# Fitting a nanobody to a mixed surface on Gp048

The site on Gp048 posed a chemical problem: greasy helical side chains lay among acids and arginines, beside a strand with exposed backbone. A binder had to cover the nonpolar surface without stranding the polar groups. Every structure and binding effect described here was computed, not measured.

Target sequence: MTDKVEQLIQEKNLTAPRITPEHIDSVIVDETYTVLPSGKVMVCELILKNGFSVRGESSCVSIENFDRDIGILVSRRNAVDQIWQLEGYLLQQRLHEEAEANDLVASLGGDDCEGCKI

Starting nanobody: QVQLQESGGGLVQPGGSLRLSCAASGDGFSNYDVGWYRQAPGHQRELVAVKFTTGSSYYTESVKGRFTISRDNARKMVYLQMNSLKPEDTAVYYCNALDPNSGRYYSPDDNYWGQGTQVTVSS

A model of the two together, with the target as the first chain:
């Protein structure tokens, strides 16, 4: 799935700004893992560079199938999915703000207004 | 279903490097979270590193900065570059693939394991 999507991006020459896995990894500054009292649920909390946090969870149905390391994998993946959504929103917001700034510069009388560029 | 085969283990001096490889066969490799576990004699198997389907990575604390995981979905390969090796890194290293289709719920049937490759770091 991820490999297929990246392949399609290159084949279709889709080079507009996007969120990369390297960027997602770069914003995580701490991670913790907590097993809840049932013994079947793990919660991952990821602390982000700006102080915000996201969480993801994992569970098994039967307590005999609990595995700490698989719990880490599943809960972290689910926490990282939250970061992708947040970063997507931030990128879209930044592009919107850039477009508004460019429209303002154009409306003030020229592409080459020195000192008007933001 | 996926089948996994590790290679690249061996004997190395402290401070040295090794690169482990894991070849996958079967369908759906790009849909699995893939990674490496290790087991030293007398210890439980422990998670070392994962490359998620999204491209994000996880490393256990003791290997951060020394090990780098990568994957090549087109070739169905997983790699673990191990630098600055220490005697405590001595273990059998296992490739793993986890099917994330259950979302936040998992079962033993979601995991596929290789047969392991020995890494020995002499003191």
């Amino acid at each position: 799935m991820t490999d297929k999507v990246e392949q399609l991006i290159q084949e279709k020459n889709l080079t507009a700004p996007r969120i990369t896995p390297e960027h997602i990894d770069s914003v995580i500054v701490d991670e913790t893992y907590t097993v809840l009292p049932s013994g079947k649920v793990m919660v991952c909390e990821l602390i982000l560079k700006n102080g915000f946090s996201v969480r993801g969870e994992s569970s098994c149905v039967s307590i005999e199938n609990f595995d700490r390391d698989i719990g880490i994998l599943v809960s972290r993946r689910n926490a990282v999915d939250q970061i992708w959504q947040l970063e997507g929103y931030l990128l879209q917001q930044r592009l919107h703000e850039e477009a508004e700034a460019n429209d303002l510069v154009a409306s003030l009388g020229g592409d080459d207004c020195e000192g008007c560029k933001i | 279903q996926v089948q996994l085969q590790e290679s690249g283990g061996g004997l190395v001096q402290p401070g040295g490097s090794l690169r482990l490889s894991c070849a996958a066969s079967g369908d759906g490799f790009s849909n699995y979270d893939v990674g490496w576990y290790r087991q030293a004699p007398g210890h439980q198997r422990e998670l070392v590193a994962v490359k998620f389907t999204t491209g994000s990575s996880y490393y256990t604390e003791s290997v951060k900065g020394r090990f780098t995981i990568s994957r090549d979905n087109a070739r169905k390969m997983v790699y673990l570059q191990m630098n600055s090796l220490k005697p405590e890194d001595t273990a059998v290293y296992y490739c793993n693939a986890l099917d994330p289709n259950s979302g936040r719920y998992y079962s033993p049937d979601d995991n596929y394991w290789g047969q392991g490759t020995q890494v020995t770091v002499s003191s």

Numbering runs sequentially along each chain, not by an antibody scheme. Mutations always refer to the binder.

## Aromatic and charged contacts along the helices

The first round tried Y58A in CDR2, where the tyrosine lay against target E31, Y33, I72 and R76. Binding was predicted to go down. No reliable pose emerged, probably because a methyl group could not fill the ring's space.

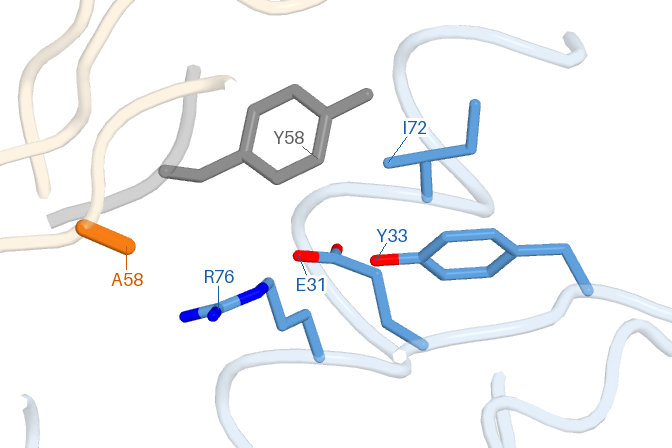
Y58A beside target E31, Y33, I72 and R76, with the old side chain gray, the new one orange and target residues blue. In every panel, a dashed line is a polar contact in that particular model; only those that persist from model to model count as bonds in the text.

Next came Y106R in CDR3. The tyrosine touched target S58, S59, C60, I70, G71 and V74, and hydrogen-bonded to the backbones of S59 and D67. With Y106R, the modelled binder appeared to bind far less tightly. Its placement was uncertain; a flexible cation presumably suited this partly nonpolar niche poorly.

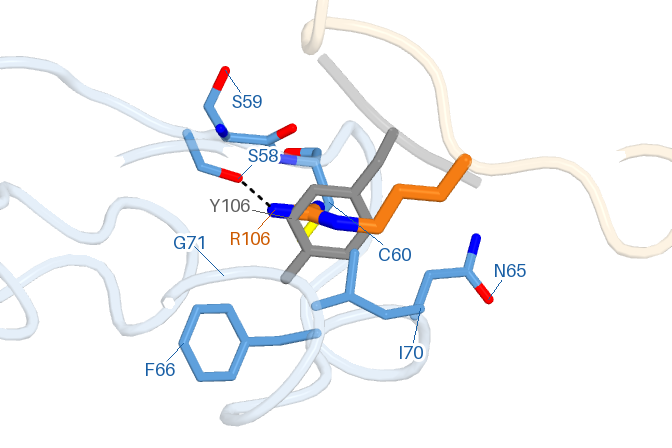
Y106R with target S58, S59, C60, N65, F66, I70 and G71.

D33E lengthened a CDR1 acid that formed a salt bridge with target R77. Binding was expected to decrease relative to the running best. The glutamate touched target L73 and R77 without the bridge, and binder P100 stopped packing against R77. The extra methylene likely misplaced the charge.

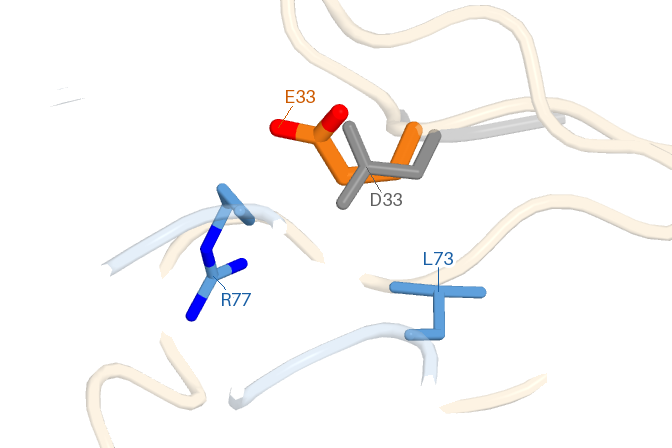
D33E with target L73 and R77.

## CDR2 near the target's W84

T54S removed a methyl group from a residue resting on target W84. Predicted binding went up, making this the running best. Serine still touched W84, while binder L47 lost contact with target L73. These contacts did not explain the gain.

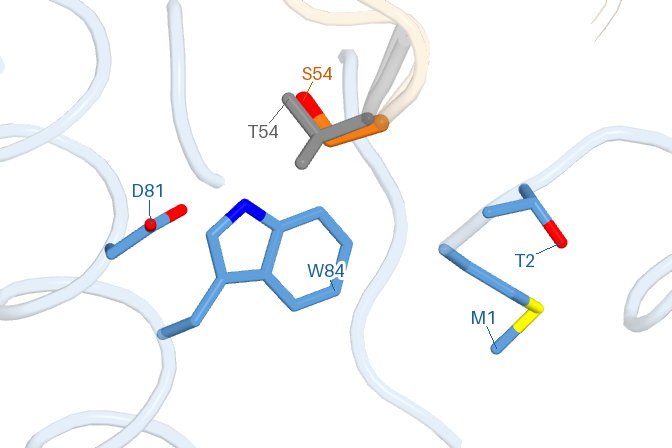
T54S with target M1, T2, D81 and W84.

The next round combined S54F, S57N and P108Y. Binder S54 touched target W84, S57 made backbone hydrogen bonds to D25 and R76, and CDR3's P108 rested on N65. With these mutations, the binder was predicted to bind much less tightly. No dependable pose was found. Added bulk may have crowded the interface, but no single mutation could be blamed.

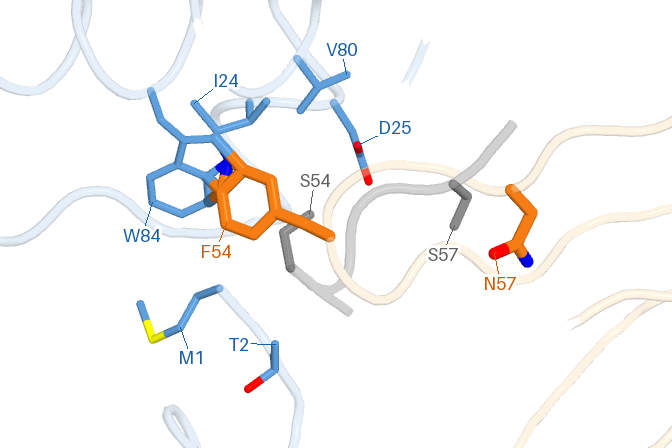
S54F and S57N with target M1, T2, I24, D25, V80 and W84.

S56T added a methyl group to a serine hydrogen-bonded to target D25. Binding was expected to increase, and the mutation was carried forward. Threonine traded that bond for packing against target P21, I24, D25 and V80, and binder L47 regained L73. The methyl probably filled a small nonpolar hollow.

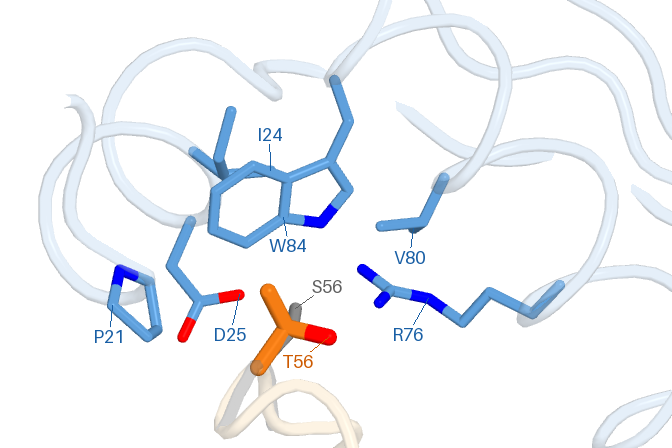
S56T with target P21, I24, D25, R76, V80 and W84.

## CDR3 along the target's strand

P100K, G103S and Y106K came together. Binder P100 grazed target R77, G103 made a backbone hydrogen bond to it, and Y106 lay between strand and helix. Computed binding went down sharply. K100 gained a backbone hydrogen bond to R77, but S103 only brushed the target and K106 had no stable contact. Binder R104 also lost its hold on target E57 and S59. The loop seemed to have come loose, which fitted the earlier result for a cation at 106, though the mutations could not be separated.

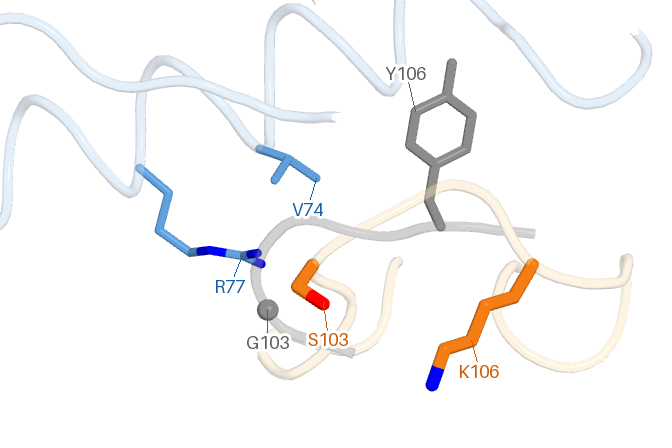
Y106K and G103S with target V74 and R77, the old binder laid onto the new pose.

Y106W enlarged the ring that reached target D67's backbone with its hydroxyl. With Y106W, the modelled binder appeared to bind less tightly. Tryptophan hydrogen-bonded to target S59 and packed against C60, N65, F66, D67, I70 and V74, but lacked the hydrogen bond to D67. Aromatic character alone was apparently insufficient.

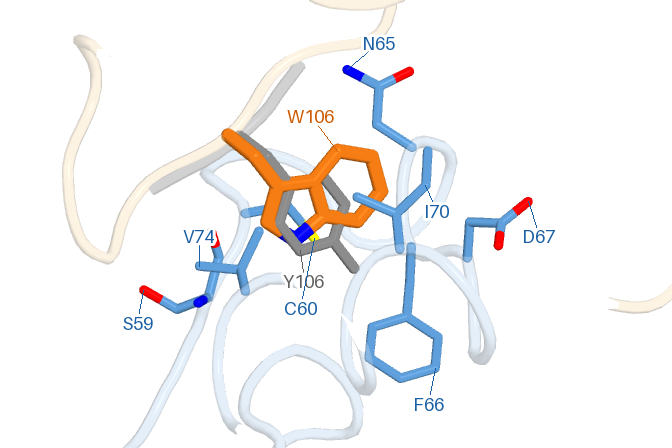
Y106W with target S59, C60, N65, F66, D67, I70 and V74.

## The helical face and its rim

D33N neutralized the partner of target R77 while keeping nearly the same shape. Binding was expected to fall far below the running best. The variant had no trustworthy pose. Together with D33E, this suggested that both charge and reach mattered.

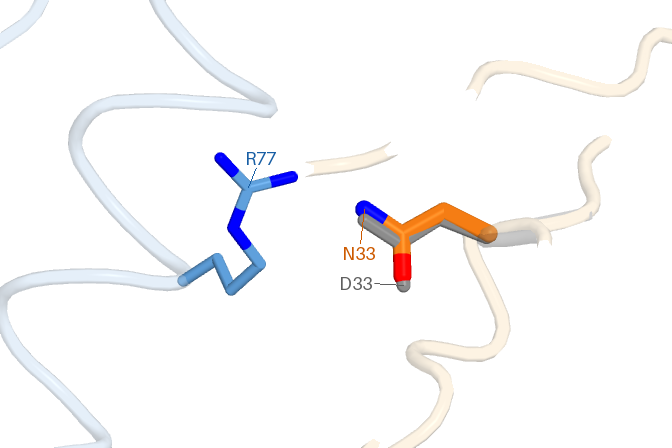
D33N with target R77, the variant laid onto the earlier design's pose.

T56Y put a ring where threonine nestled against target P21, I24, D25 and V80. Predicted binding dropped steeply. The complex could not be modelled with confidence; a hollow that suited threonine was probably too small for tyrosine.

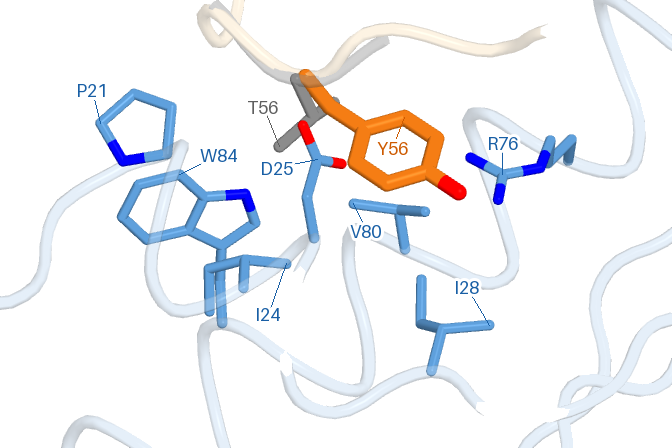
T56Y with target P21, I24, D25, I28, R76, V80 and W84, the variant laid onto the earlier design's pose.

N111Q extended a CDR3 amide that scarcely reached target I70. With N111Q, the binder was predicted to bind more tightly, and this became the running best. Glutamine packed against I70, plausibly thanks to its extra methylene. Elsewhere, binder Y58 gained target L73 and S54 left W84.

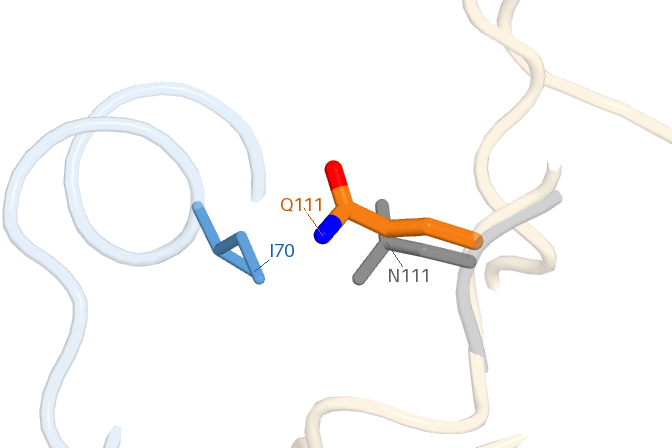
N111Q with target I70.

F52L, T56S and Y106F were tested jointly. Binder F52 covered target L73 and R77, T56 touched P21, I24 and D25, and Y106 still hydrogen-bonded to D67's backbone. Binding was expected to decrease greatly. No firm pose resulted. T56S reversed an earlier gain, but the lost ring at 52 or hydroxyl at 106 could also have contributed.

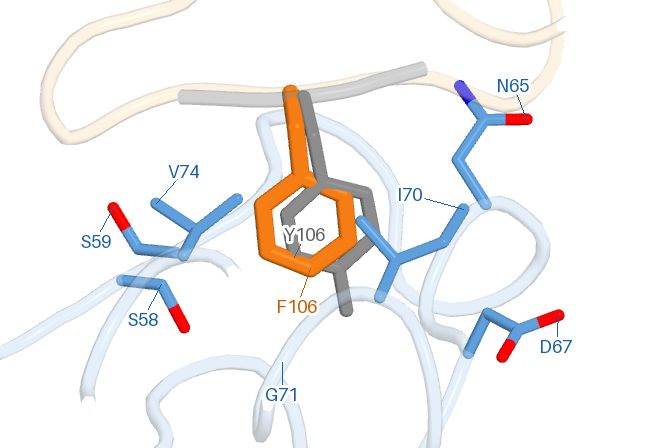
Y106F with target S58, S59, N65, D67, I70, G71 and V74.

## Where strand meets helix

The following round combined T53S, L98F and R104I. In CDR2, T53 had no lasting target contact. In CDR3, L98 touched target I70 and L73, while R104 formed a salt bridge with E57 and paired backbones with S59. Computed binding went up, and all three were kept.

S53 still made no steady contact, F98 additionally reached target V74, and I104 packed against E57 and S58, keeping the backbone pairing without the salt bridge. Binder D33 gained target L73 as L47 and Y58 lost it, and Y106 left G71. Better nonpolar coverage may have helped, though no mutation earned individual credit.

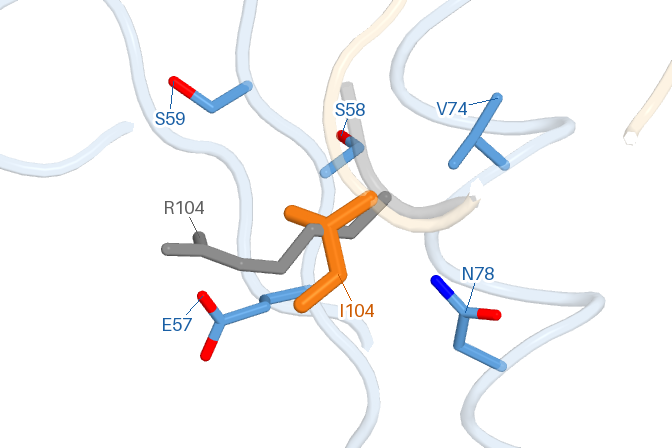
R104I with target E57, S58, S59, V74 and N78.

Y106N substituted a short amide for the ring spanning target S58, S59, C60, I70 and V74. With Y106N, the modelled binder appeared to bind less tightly. Asparagine merely skimmed target N65, and binder I104 lost its strand contacts. New contacts from binder Y58 to target E31 and Y105 to C60 did not compensate. Tyrosine probably helped hold the neighboring loop in place.

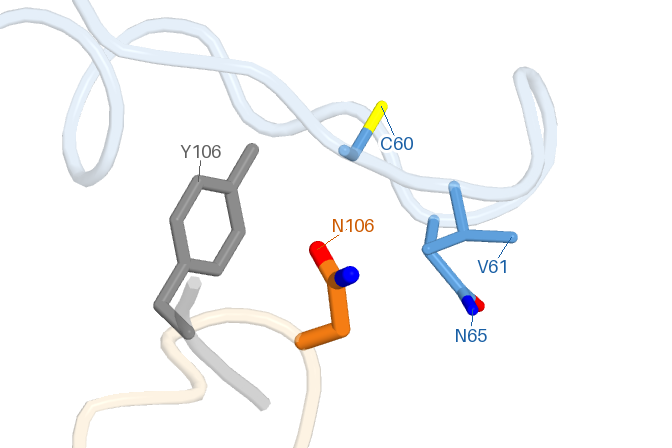
Y106N with target C60, V61 and N65, the old binder laid onto the new pose.

## Side chains beside backbone hydrogen bonds

S57T branched a CDR2 residue with backbone hydrogen bonds to target D25 and R76. Binding was expected to stay about level, so serine remained. Threonine kept those bonds and added another to D25, which perhaps gained little over bonding to water.

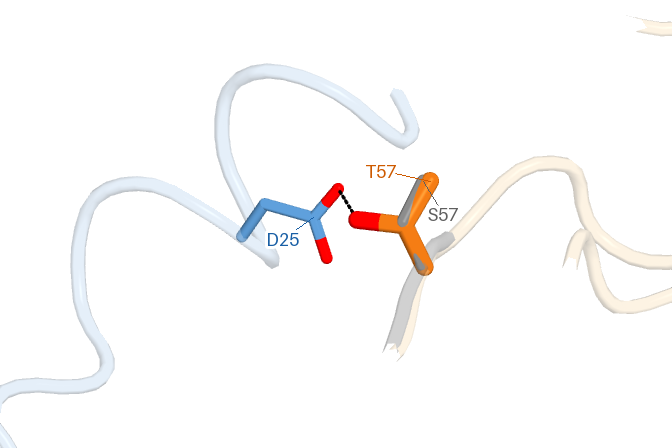
S57T with target D25.

I104V shortened the side chain lying on target E57 and S58. Predicted binding stayed put, and isoleucine was retained. Valine preserved that packing and the backbone bond to S59, suggesting that the extra carbon contributed little.

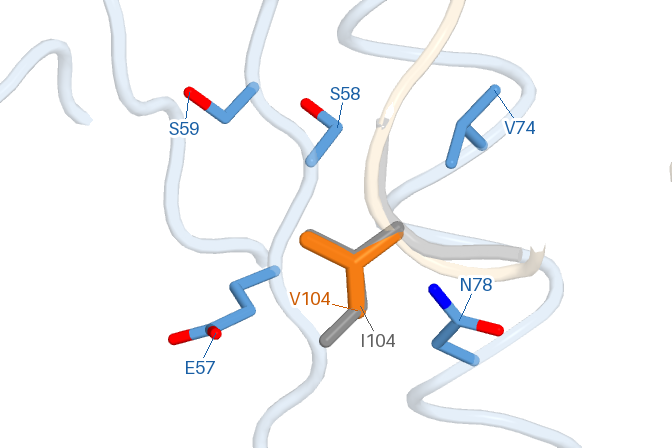
I104V with target E57, S58, S59, V74 and N78.

Y58F removed the hydroxyl from the ring against target Y33, I72 and R76. With Y58F, the binder was predicted to bind about as tightly, and tyrosine stayed. Phenylalanine made the same contacts. Alongside Y58A, this pointed to the ring as the useful part.

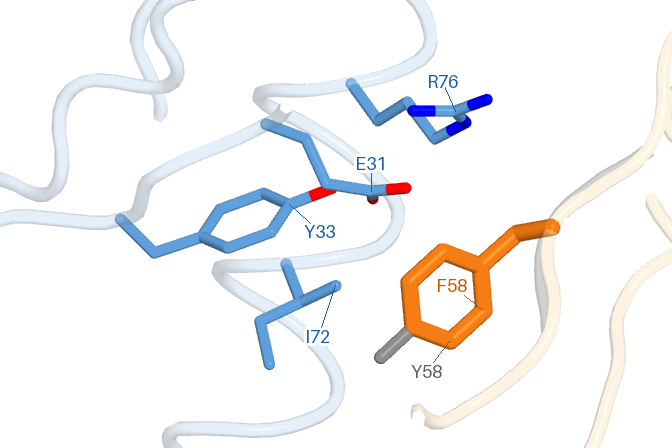
Y58F with target E31, Y33, I72 and R76.

## What the target asked of a binder

The best design carried T53S, T54S, S56T, L98F, R104I and N111Q. It was predicted to bind far better than the starting nanobody, with a confidently modelled interface.

Final sequence: QVQLQESGGGLVQPGGSLRLSCAASGDGFSNYDVGWYRQAPGHQRELVAVKFSSGTSYYTESVKGRFTISRDNARKMVYLQMNSLKPEDTAVYYCNAFDPNSGIYYSPDDQYWGQGTQVTVSS

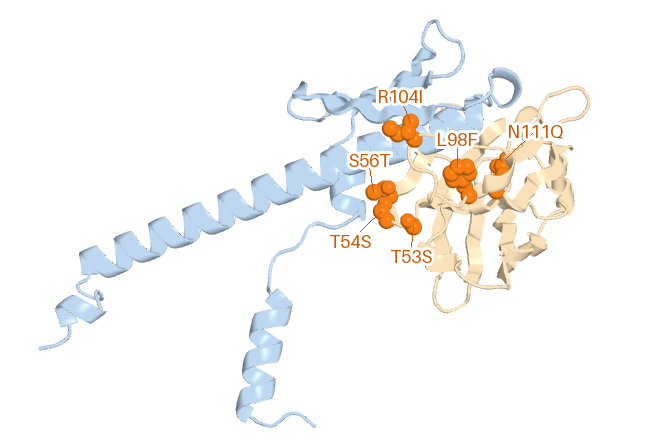
The whole final complex, with the target pale blue, the binder pale orange and side chains that differ from the start as orange spheres.

The predictions favored tyrosine at binder position 106, packing between strand and helix while hydrogen-bonding to target D67's backbone. They also favored aspartate at 33 opposite target R77, an aromatic ring at 58, and small residues at 54 and 56, specifically serine and threonine.

The target's nonpolar patch of I70, L73 and V74 was covered by binder F52, F98 and Q111, though only Q111 was tested alone. At 104, isoleucine or valine served equally beside the backbone pairing with target S59, and 57 accepted serine or threonine. Framework Y37 and L47 against target D69, and K64 against E31, persisted but went untested.

The predictions argued against replacing Y106, lengthening or neutralizing D33, stripping the ring from 58, or forcing a bulky side chain into 56.